The target was a DUF721 domain-containing protein from Fusobacterium.

Target sequence: MKVISISEIATFKISNDDRIKLMILKEKWKELFLELSQNSSIIDFKENTIYIKGYNSAVKHYIFTNKIKLIGQILENLEIKFEIEDIKIK

Starting minibinder sequence: SIKKTIMEGFDITVDLGNTVADAADAQGDLKDAKFVKNLTKMLIKAVKTGKKKDQLKLKKKAKKKMLQNSPVRNWAILVYYFARFTLNNM

Modelled complex:
């Protein structure tokens, strides 16, 4: 008999829904990176990729050159874990 | 749009709540099933009334549960992020 835990049900559903992940990521961006979030915003999440709109070239450059660090900090702080492979800047 | 994101998040969260409650009932975890059913009612009320105070109450209750070691913790985290997102975009 196969037993699926109650916690796995929620985790599985969340990990398969980019709309939920996007909502979480929008809130995490403000929480973790308050200063960056004043001149940038997460606008989409698809194919394990965060799409960020930067409002000036300095913020775009900073995010581009620090992608790996920013992804690592987000992953470290997710209460519900899901994969993030890249950041793309618009 | 923000409104579309809120309504999609609402629908997903309610559907998942019903699934989690049913799973908890089926496994004899009646305390968690009751919690999920009650928080789902609070979620529905908060969206129906559109009142900030109802979203704040929802957020507070969900946050308390997400800090506990509970089988329904991940669903409570989702409710917390929904309430937080809605409040931040009112």
């Amino acid at each position: 008999m196969k037993v699926i835990s109650i916690s796995e049900i929620a985790t599985f559903k969340i990990s398969n829904d980019d709309r939920i992940k996007l909502m979480i990521l929008k809130e995490k961006w403000k929480e973790l990176f308050l200063e960056l979030s004043q001149n940038s915003s997460i606008i989409d999440f698809k194919e394990n990729t965060i799409y960020i709109k930067g409002y000036n070239s300095a913020v775009k450059h900073y995010i581009f050159t620090n992608k790996i660090k920013l992804i690592g900090q987000i992953l470290e702080n997710l209460e519900i874990k899901f994969e993030i492979e890249d950041i793309k800047i618009k | 749009s923000i409104k579309k994101t809120i309504m999609e998040g609402f629908d997903i969260t309610v559907d998942l709540g019903n699934t989690v409650a049913d799973a908890a009932d089926a496994q004899g975890d009646l305390k968690d099933a009751k919690f999920v059913k009650n928080l789902t009612k609070m979620l529905i009320k908060a969206v129906k009334t559109g009142k900030k105070k109802d979203q704040l109450k929802l957020k507070k209750k969900a946050k308390k549960k997400m800090l506990q070691n509970s089988p329904v913790r991940n669903w409570a985290i989702l409710v917390y992020y929904f309430a937080r997102f809605t409040l931040n975009n009112m």

All structures, and all judgments of whether an edit raised, lowered or preserved binding, were computed rather than measured.

## Variant 1: I77R

Against the running best, here the starting design, I77R was predicted to leave a much poorer binder. Ile77, in binder helix 4, had rested against target Glu79 and Ile80, and arginine touched the same residues. However, binder Arg84 lost its hydrogen bond to the backbone of target Glu27 and lay near the positive target Lys28. Any attraction to the glutamate apparently failed to repay this disturbance.

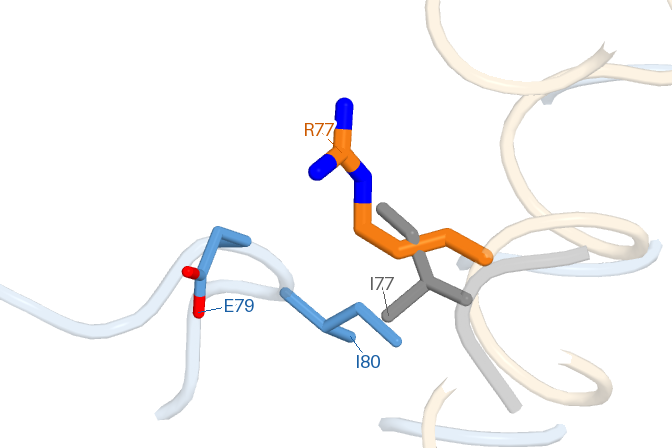
I77R beside target Glu79 and Ile80, with the old side chain gray, the new one orange and target residues blue. These views use one predicted model apiece and draw its polar contacts as dashes; some don't hold up in repeat predictions, and the text doesn't count them.

## Variant 2: P71I and R84F

In the P71I and R84F variant, predicted recognition of the target was far poorer. Pro71, in a binder loop, had touched target Ile6 and made a backbone hydrogen bond with Ser7. Arg84, in binder helix 4, had formed salt bridges with target Glu27 and Glu31, which phenylalanine cannot do. The variant could not be placed reliably on the target, so its new contacts were unknown.

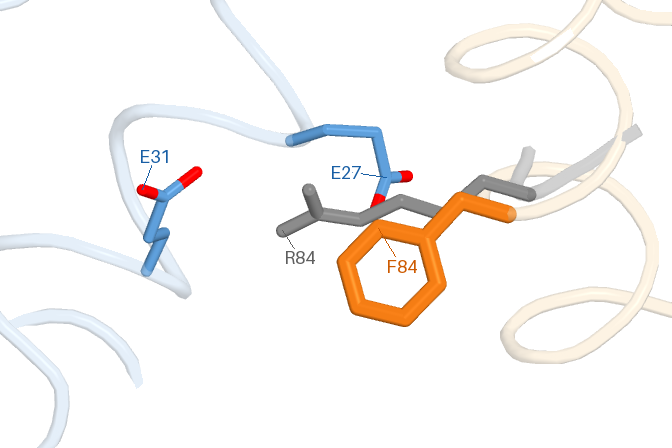
R84F with target Glu27 and Glu31.

## Variant 3: F82A and R84K

F82A with R84K yielded a binder expected to grip the target less firmly than the running best. In binder helix 4, Ala82 still touched target Met23, though alanine offers less surface, and Phe85 lost its contact with that methionine. Binder Lys84 kept the salt bridge to target Glu31, but neither the salt bridge nor the backbone hydrogen bond to Glu27. Either edit could have been responsible.

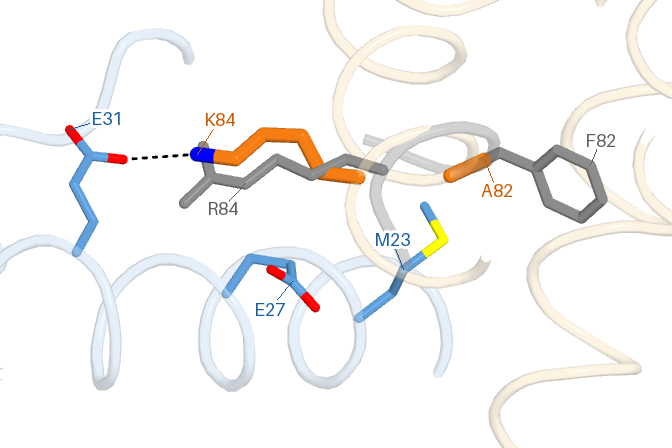
R84K and F82A with target Met23, Glu27 and Glu31.

## Variant 4: V20W

With V20W introduced, computed affinity for the target fell sharply. Val20, in binder helix 1, had only grazed target Ile6 and Ile9. Tryptophan settled against target Ile6, while binder Gln27 and Pro71 lost their contact with it. The large ring probably crowded its neighbours away from this hydrophobic patch.

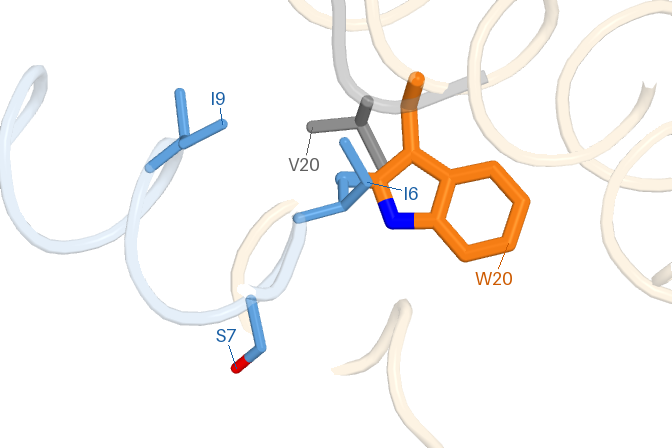
V20W with target Ile6, Ser7 and Ile9.

## Variant 5: I77R and F85Y

Given I77R and F85Y, binding was expected to be greatly diminished. Tyr85, in binder helix 4, lay against target Met23, Lys26 and Glu27 as phenylalanine had, and binder Arg77 also kept its predecessor's partners. Binder Tyr81, however, lost its packing against target Glu27 and Glu79. Since I77R had been very costly alone, little could be inferred about F85Y.

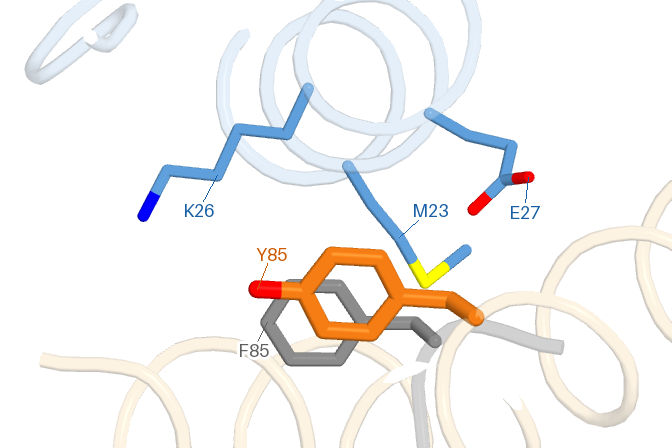
F85Y with target Met23, Lys26 and Glu27.

## Variant 6: E8W and I12Y

E8W with I12Y, compared with the running best, was predicted to reduce affinity. In binder helix 1, Glu8 had scarcely reached target Arg19, whereas tryptophan covered Asp17, Arg19 and Ile20. Binder Tyr12 kept the contact with target Ile20, exchanged Arg19 for Asp17 and hydrogen-bonded to the Lys13 backbone. Binder Phe85 lost touch with target Lys26, but the contacts gave no clear explanation for the decline.

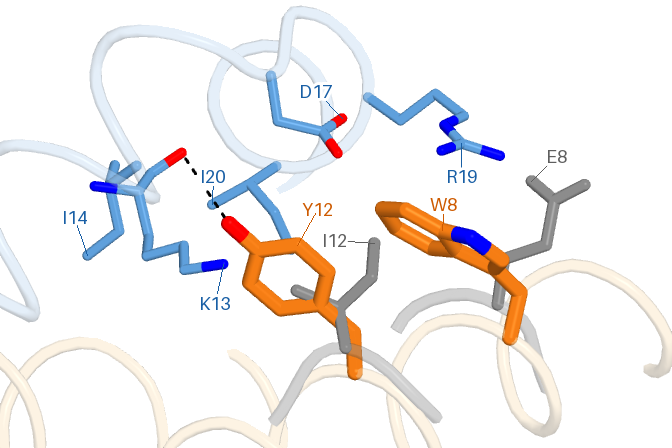
I12Y and E8W with target Lys13, Ile14, Asp17, Arg19 and Ile20.

## Variant 7: Y81Q and R84H

Against the running best, Y81Q with R84H was predicted to make a much poorer binder. Tyr81, in binder helix 4, had nestled against target Ile24, Glu27 and Glu79 and hydrogen-bonded to Lys28 and Glu79. Glutamine retained only the Ile24 contact and the Glu79 hydrogen bond. Binder His84 hydrogen-bonded to target Glu27 but formed no salt bridges, as expected of a mostly neutral side chain. Lost aromatic surface and lost charge may both have mattered.

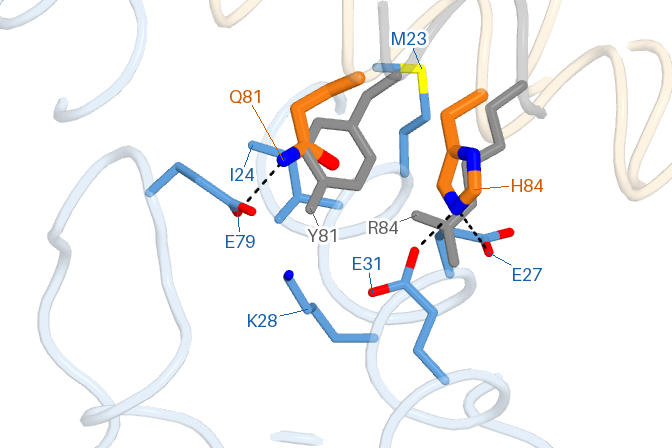
Y81Q and R84H with target Ile24, Glu27, Lys28, Glu31 and Glu79.

## Variant 8: P71N and Y81H

In the P71N and Y81H variant, modelled recognition of the target was much poorer. Binder Asn71 preserved proline's contacts with target Ile6 and Ser7. Binder His81 touched target Ile24 and hydrogen-bonded to Glu27 and Glu79, but lacked tyrosine's broader packing and its bond to Lys28. Binder Leu78 also parted from target Ile14. The contacts pointed toward position 81, although losing proline's rigidity could have contributed.

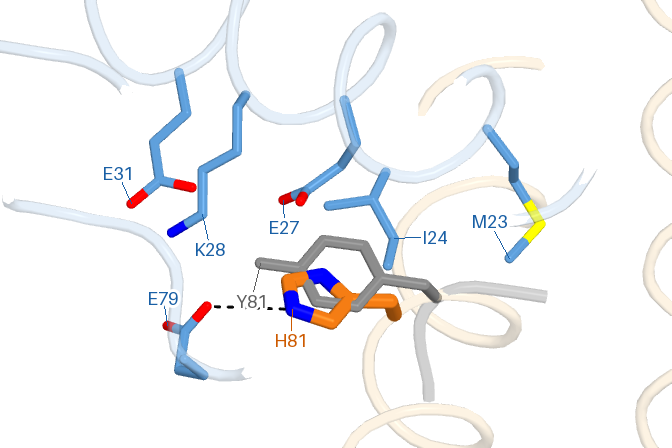
Y81H with target Ile24, Glu27, Lys28 and Glu79.

## Variant 9: V20I and L56K

V20I with L56K yielded a binder predicted to grip the target about as firmly as the running best. Binder Ile20 rested on target Ile9, which valine had only brushed, while binder Leu78 lost contact with target Ile14. Position 56, in binder helix 3, made no lasting target contact as leucine or lysine. Both edits seemed tolerated, but neither was kept.

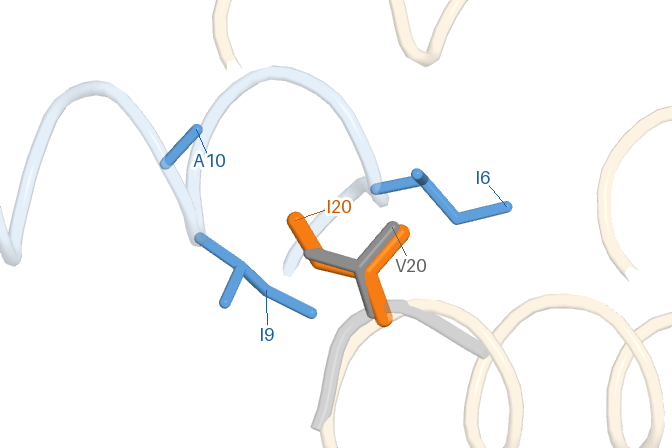
V20I with target Ile6, Ile9 and Ala10.

## Variant 10: N74D and N88D

With N74D and N88D introduced, predicted affinity rose. In binder helix 4, Asp74 kept the hydrogen bond to target Thr11 and added contact with Ile80. Binder Asp88 gave up a hydrogen bond to target Glu27 and placed a negative charge near it, which is ordinarily unfavorable. The contacts therefore did not readily explain the gain, and neither edit could be credited alone. Both were carried into the new running best.

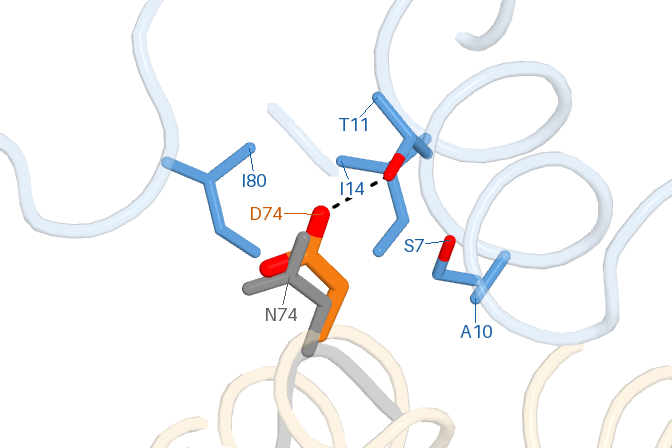
N74D with target Ser7, Ala10, Thr11, Ile14 and Ile80.

## Variant 11: V20I

Given V20I alone, binding was expected to be essentially unaltered. Binder Ile20 lay against target Ile9 and Ala10, replacing valine's glancing contacts with Ile6 and Ile9. The site apparently had room for an extra methylene group, though not for tryptophan, and filling it brought no evident benefit. The edit was not retained.

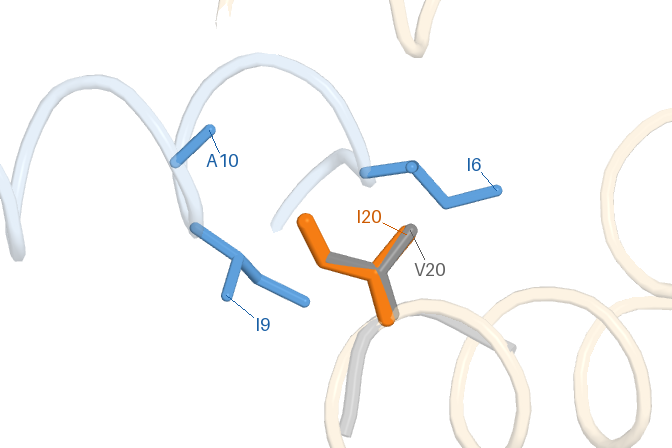
V20I beside target Ile6, Ile9 and Ala10.

## Variant 12: T5L

T5L, compared with the running best, was predicted to enhance affinity. Thr5, early in binder helix 1, had made no persistent contact, whereas leucine reached target Arg19, Leu22, Met23 and Lys26. Arginine and lysine carry their charges on long hydrocarbon stems, so they can join leucine and methionine in a nonpolar surface. The edit probably extended the interface onto such a surface, and it joined the running best.

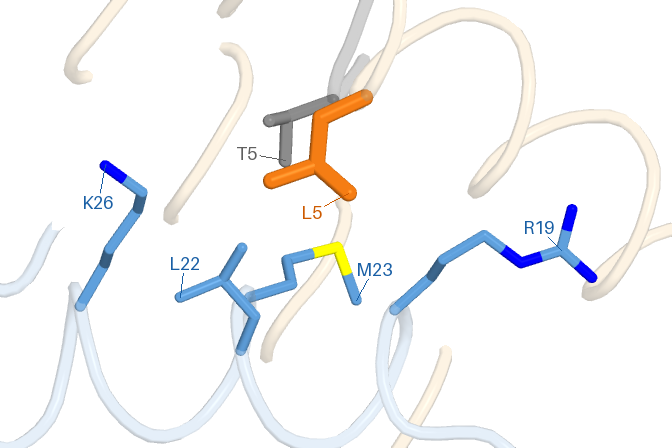
T5L with target Arg19, Leu22, Met23 and Lys26.

## Variant 13: Y81R

Against the running best, Y81R was predicted to leave a far poorer binder. Binder Arg81 formed salt bridges with target Glu27, Glu31 and Glu79. It also gave up tyrosine's packing against target Ile24, Glu27 and Glu79, and put a positive charge beside Lys28 where there had been a hydrogen bond. This isolated edit suggested that new salt bridges could not make up for poorer packing and nearby repulsion.

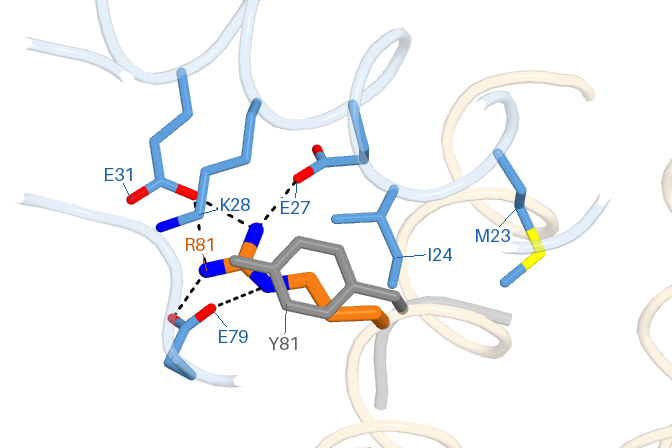
Y81R with target Ile24, Glu27, Lys28, Glu31 and Glu79.

## Variant 14: E8Y and Y81T

In the E8Y and Y81T variant, predicted recognition of the target was essentially intact. Binder Thr81 still touched target Ile24 and Glu27 but no longer engaged Lys28 or Glu79. Binder Tyr8 traded a salt bridge with target Arg19 for a hydrogen bond to Asp17 and wider packing across Asp17, Arg19 and Ile20. A gain at position 8 may have offset a loss at 81, or threonine may simply have been tolerated. Neither edit was kept.

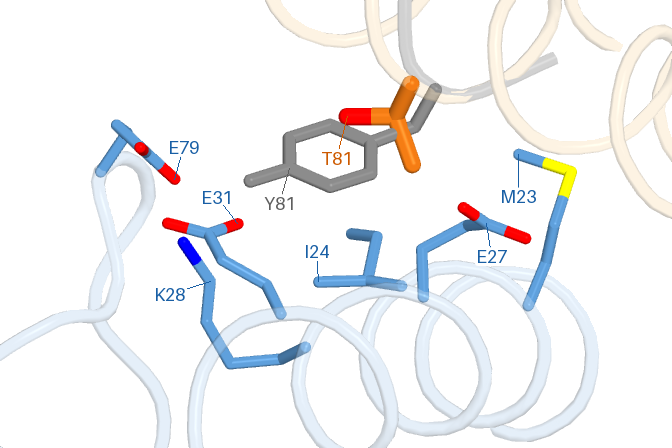
Y81T with target Ile24, Glu27, Lys28 and Glu79.

## Variant 15: D74N and D88S

D74N with D88S yielded a binder expected to hold the target about as firmly as the running best. Binder Asn74 kept the contacts with target Thr11 and Ile80 and added a hydrogen bond to the Ser7 backbone. Binder Asp88, which by now had a salt bridge with target Lys30, gave way to a serine hydrogen-bonded to Glu27 and Lys30. Neutral polar groups thus seemed adequate, though the aspartates stayed in the running best.

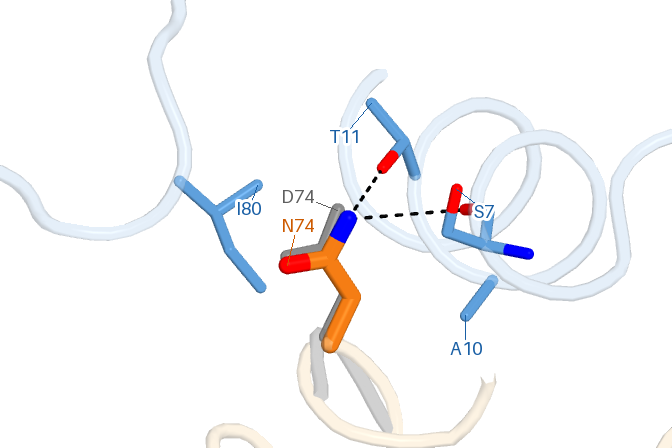
D74N with target Ser7, Ala10, Thr11 and Ile80.

## Variant 16: D74L and F85V

With D74L and F85V introduced, modelled affinity fell steeply. Binder Leu74 touched target Thr11 but could not hydrogen-bond to it, and no longer contacted Ile80. The smaller binder Val85 kept target Met23 and Glu27 but lost Lys26. The backbone hydrogen bond between binder Pro71 and target Ser7 also disappeared. Removing a polar partner, removing an aromatic ring, or both could have caused the drop.

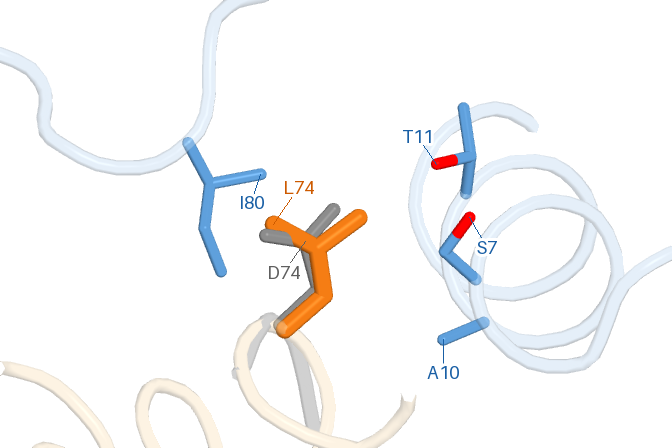
D74L with target Ser7, Ala10, Thr11 and Ile80.

## Variant 17: W75L and F82I

Given W75L and F82I, binding was expected to be roughly unaltered. In binder helix 4, Leu75 skimmed target Ala10 as tryptophan had, and binder Ile82 took over phenylalanine's contact with target Met23. Binder Tyr81 lost its packing against target Lys28 at no evident net cost. Neither replaced ring appeared essential, and the running best was left as it stood.

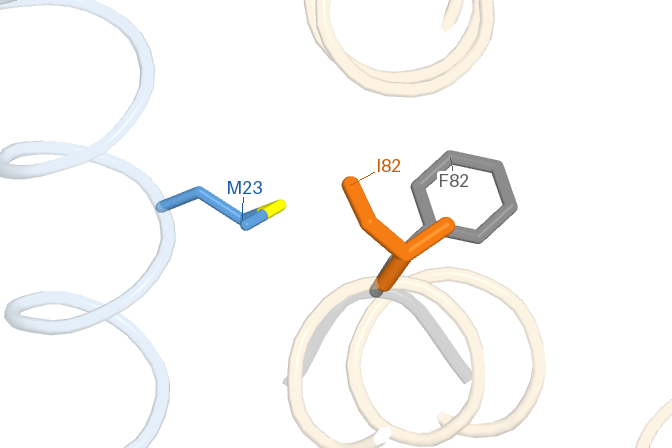
F82I with target Met23.

## Variant 18: A23W and R84H

A23W with R84H, compared with the running best, was predicted to reduce affinity greatly. Ala23, in binder helix 1, had lightly touched target Ile6 and Ile9. Tryptophan pressed against that Ile6, and binder Gln27 lost contact with it, as with V20W. Binder His84 still touched target Glu27 but lacked arginine's salt bridges and backbone hydrogen bond. Crowding and lost charge were both plausible causes.

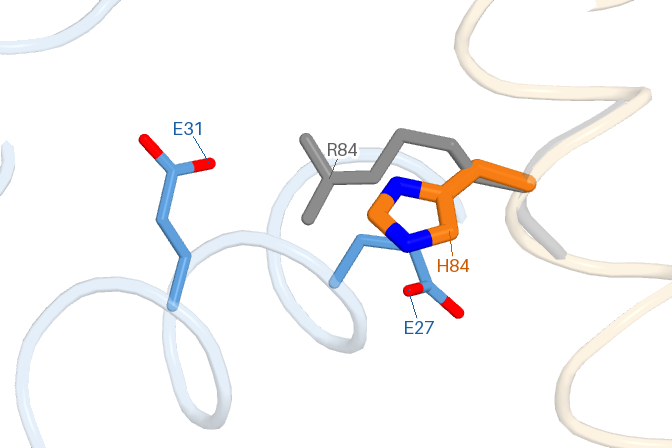
R84H with target Glu27 and Glu31.

## Variant 19: G9L and A24L

Against the running best, G9L with A24L was predicted to make a better binder. In binder helix 1, Gly9 had lacked a stable contact, whereas leucine met target Arg19, Ile20 and Met23. Binder Leu24 turned alanine's marginal contact with target Ile6 into a full one, and binder Ala23 also settled there. Binder Leu5 lost target Leu22 and Lys26, but the added nonpolar packing presumably outweighed this. Replacing glycine may also have steadied the helix. Both edits were kept, their separate contributions unknown.

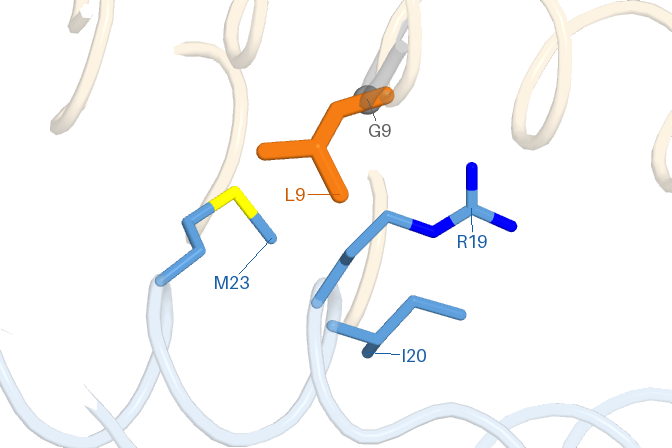
G9L with target Arg19, Ile20 and Met23.

## The overall best design

The overall best carried T5L, G9L, A24L, N74D and N88D, and was predicted to bind far better than the starting design, with a confidently modelled interface.

Final sequence: SIKKLIMELFDITVDLGNTVADALDAQGDLKDAKFVKNLTKMLIKAVKTGKKKDQLKLKKKAKKKMLQNSPVRDWAILVYYFARFTLDNM

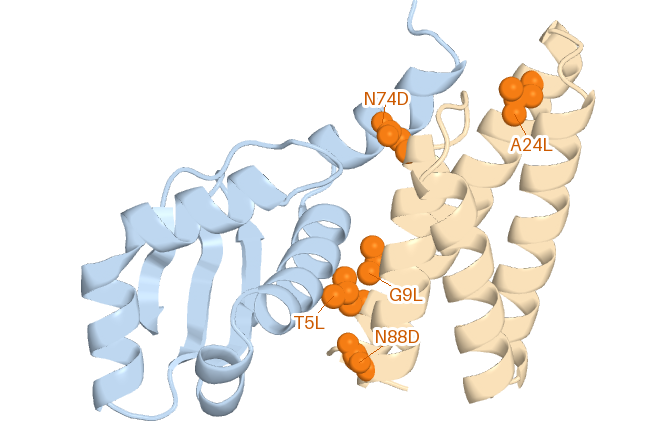
The whole final complex, with the target pale blue, the binder pale orange and side chains that differ from the start as orange spheres.

## What the predictions favored

On binder helix 1, the predictions favored leucine in place of small residues facing nonpolar target surface: at positions 5 and 9 near target Arg19 and Met23, and at 24 against target Ile6. Valine or isoleucine served at position 20.

On binder helix 4, they favored Ile77 against target Glu79 and Ile80, and tyrosine at 81 among target Ile24, Glu27, Lys28 and Glu79, although threonine passed alongside E8Y. Paired edits, which gave less certain evidence, supported arginine at 84 for target Glu27 and Glu31, and sizeable hydrophobic side chains at 82 and 85 around target Met23. They also supported a small hydrogen-bonding residue at 74 for target Thr11, and aspartate or serine at 88 near target Lys30.

The predictions argued most directly against tryptophan at binder position 20 and arginine at 77 or 81, despite the nearby target glutamates. They also disfavored every variant that replaced binder Arg84, those with glutamine or histidine at 81, and E8W combined with I12Y. Overall, they favored preserving the mixed polar and hydrophobic face of helix 4 while extending the packing of helix 1 with medium-sized aliphatic side chains.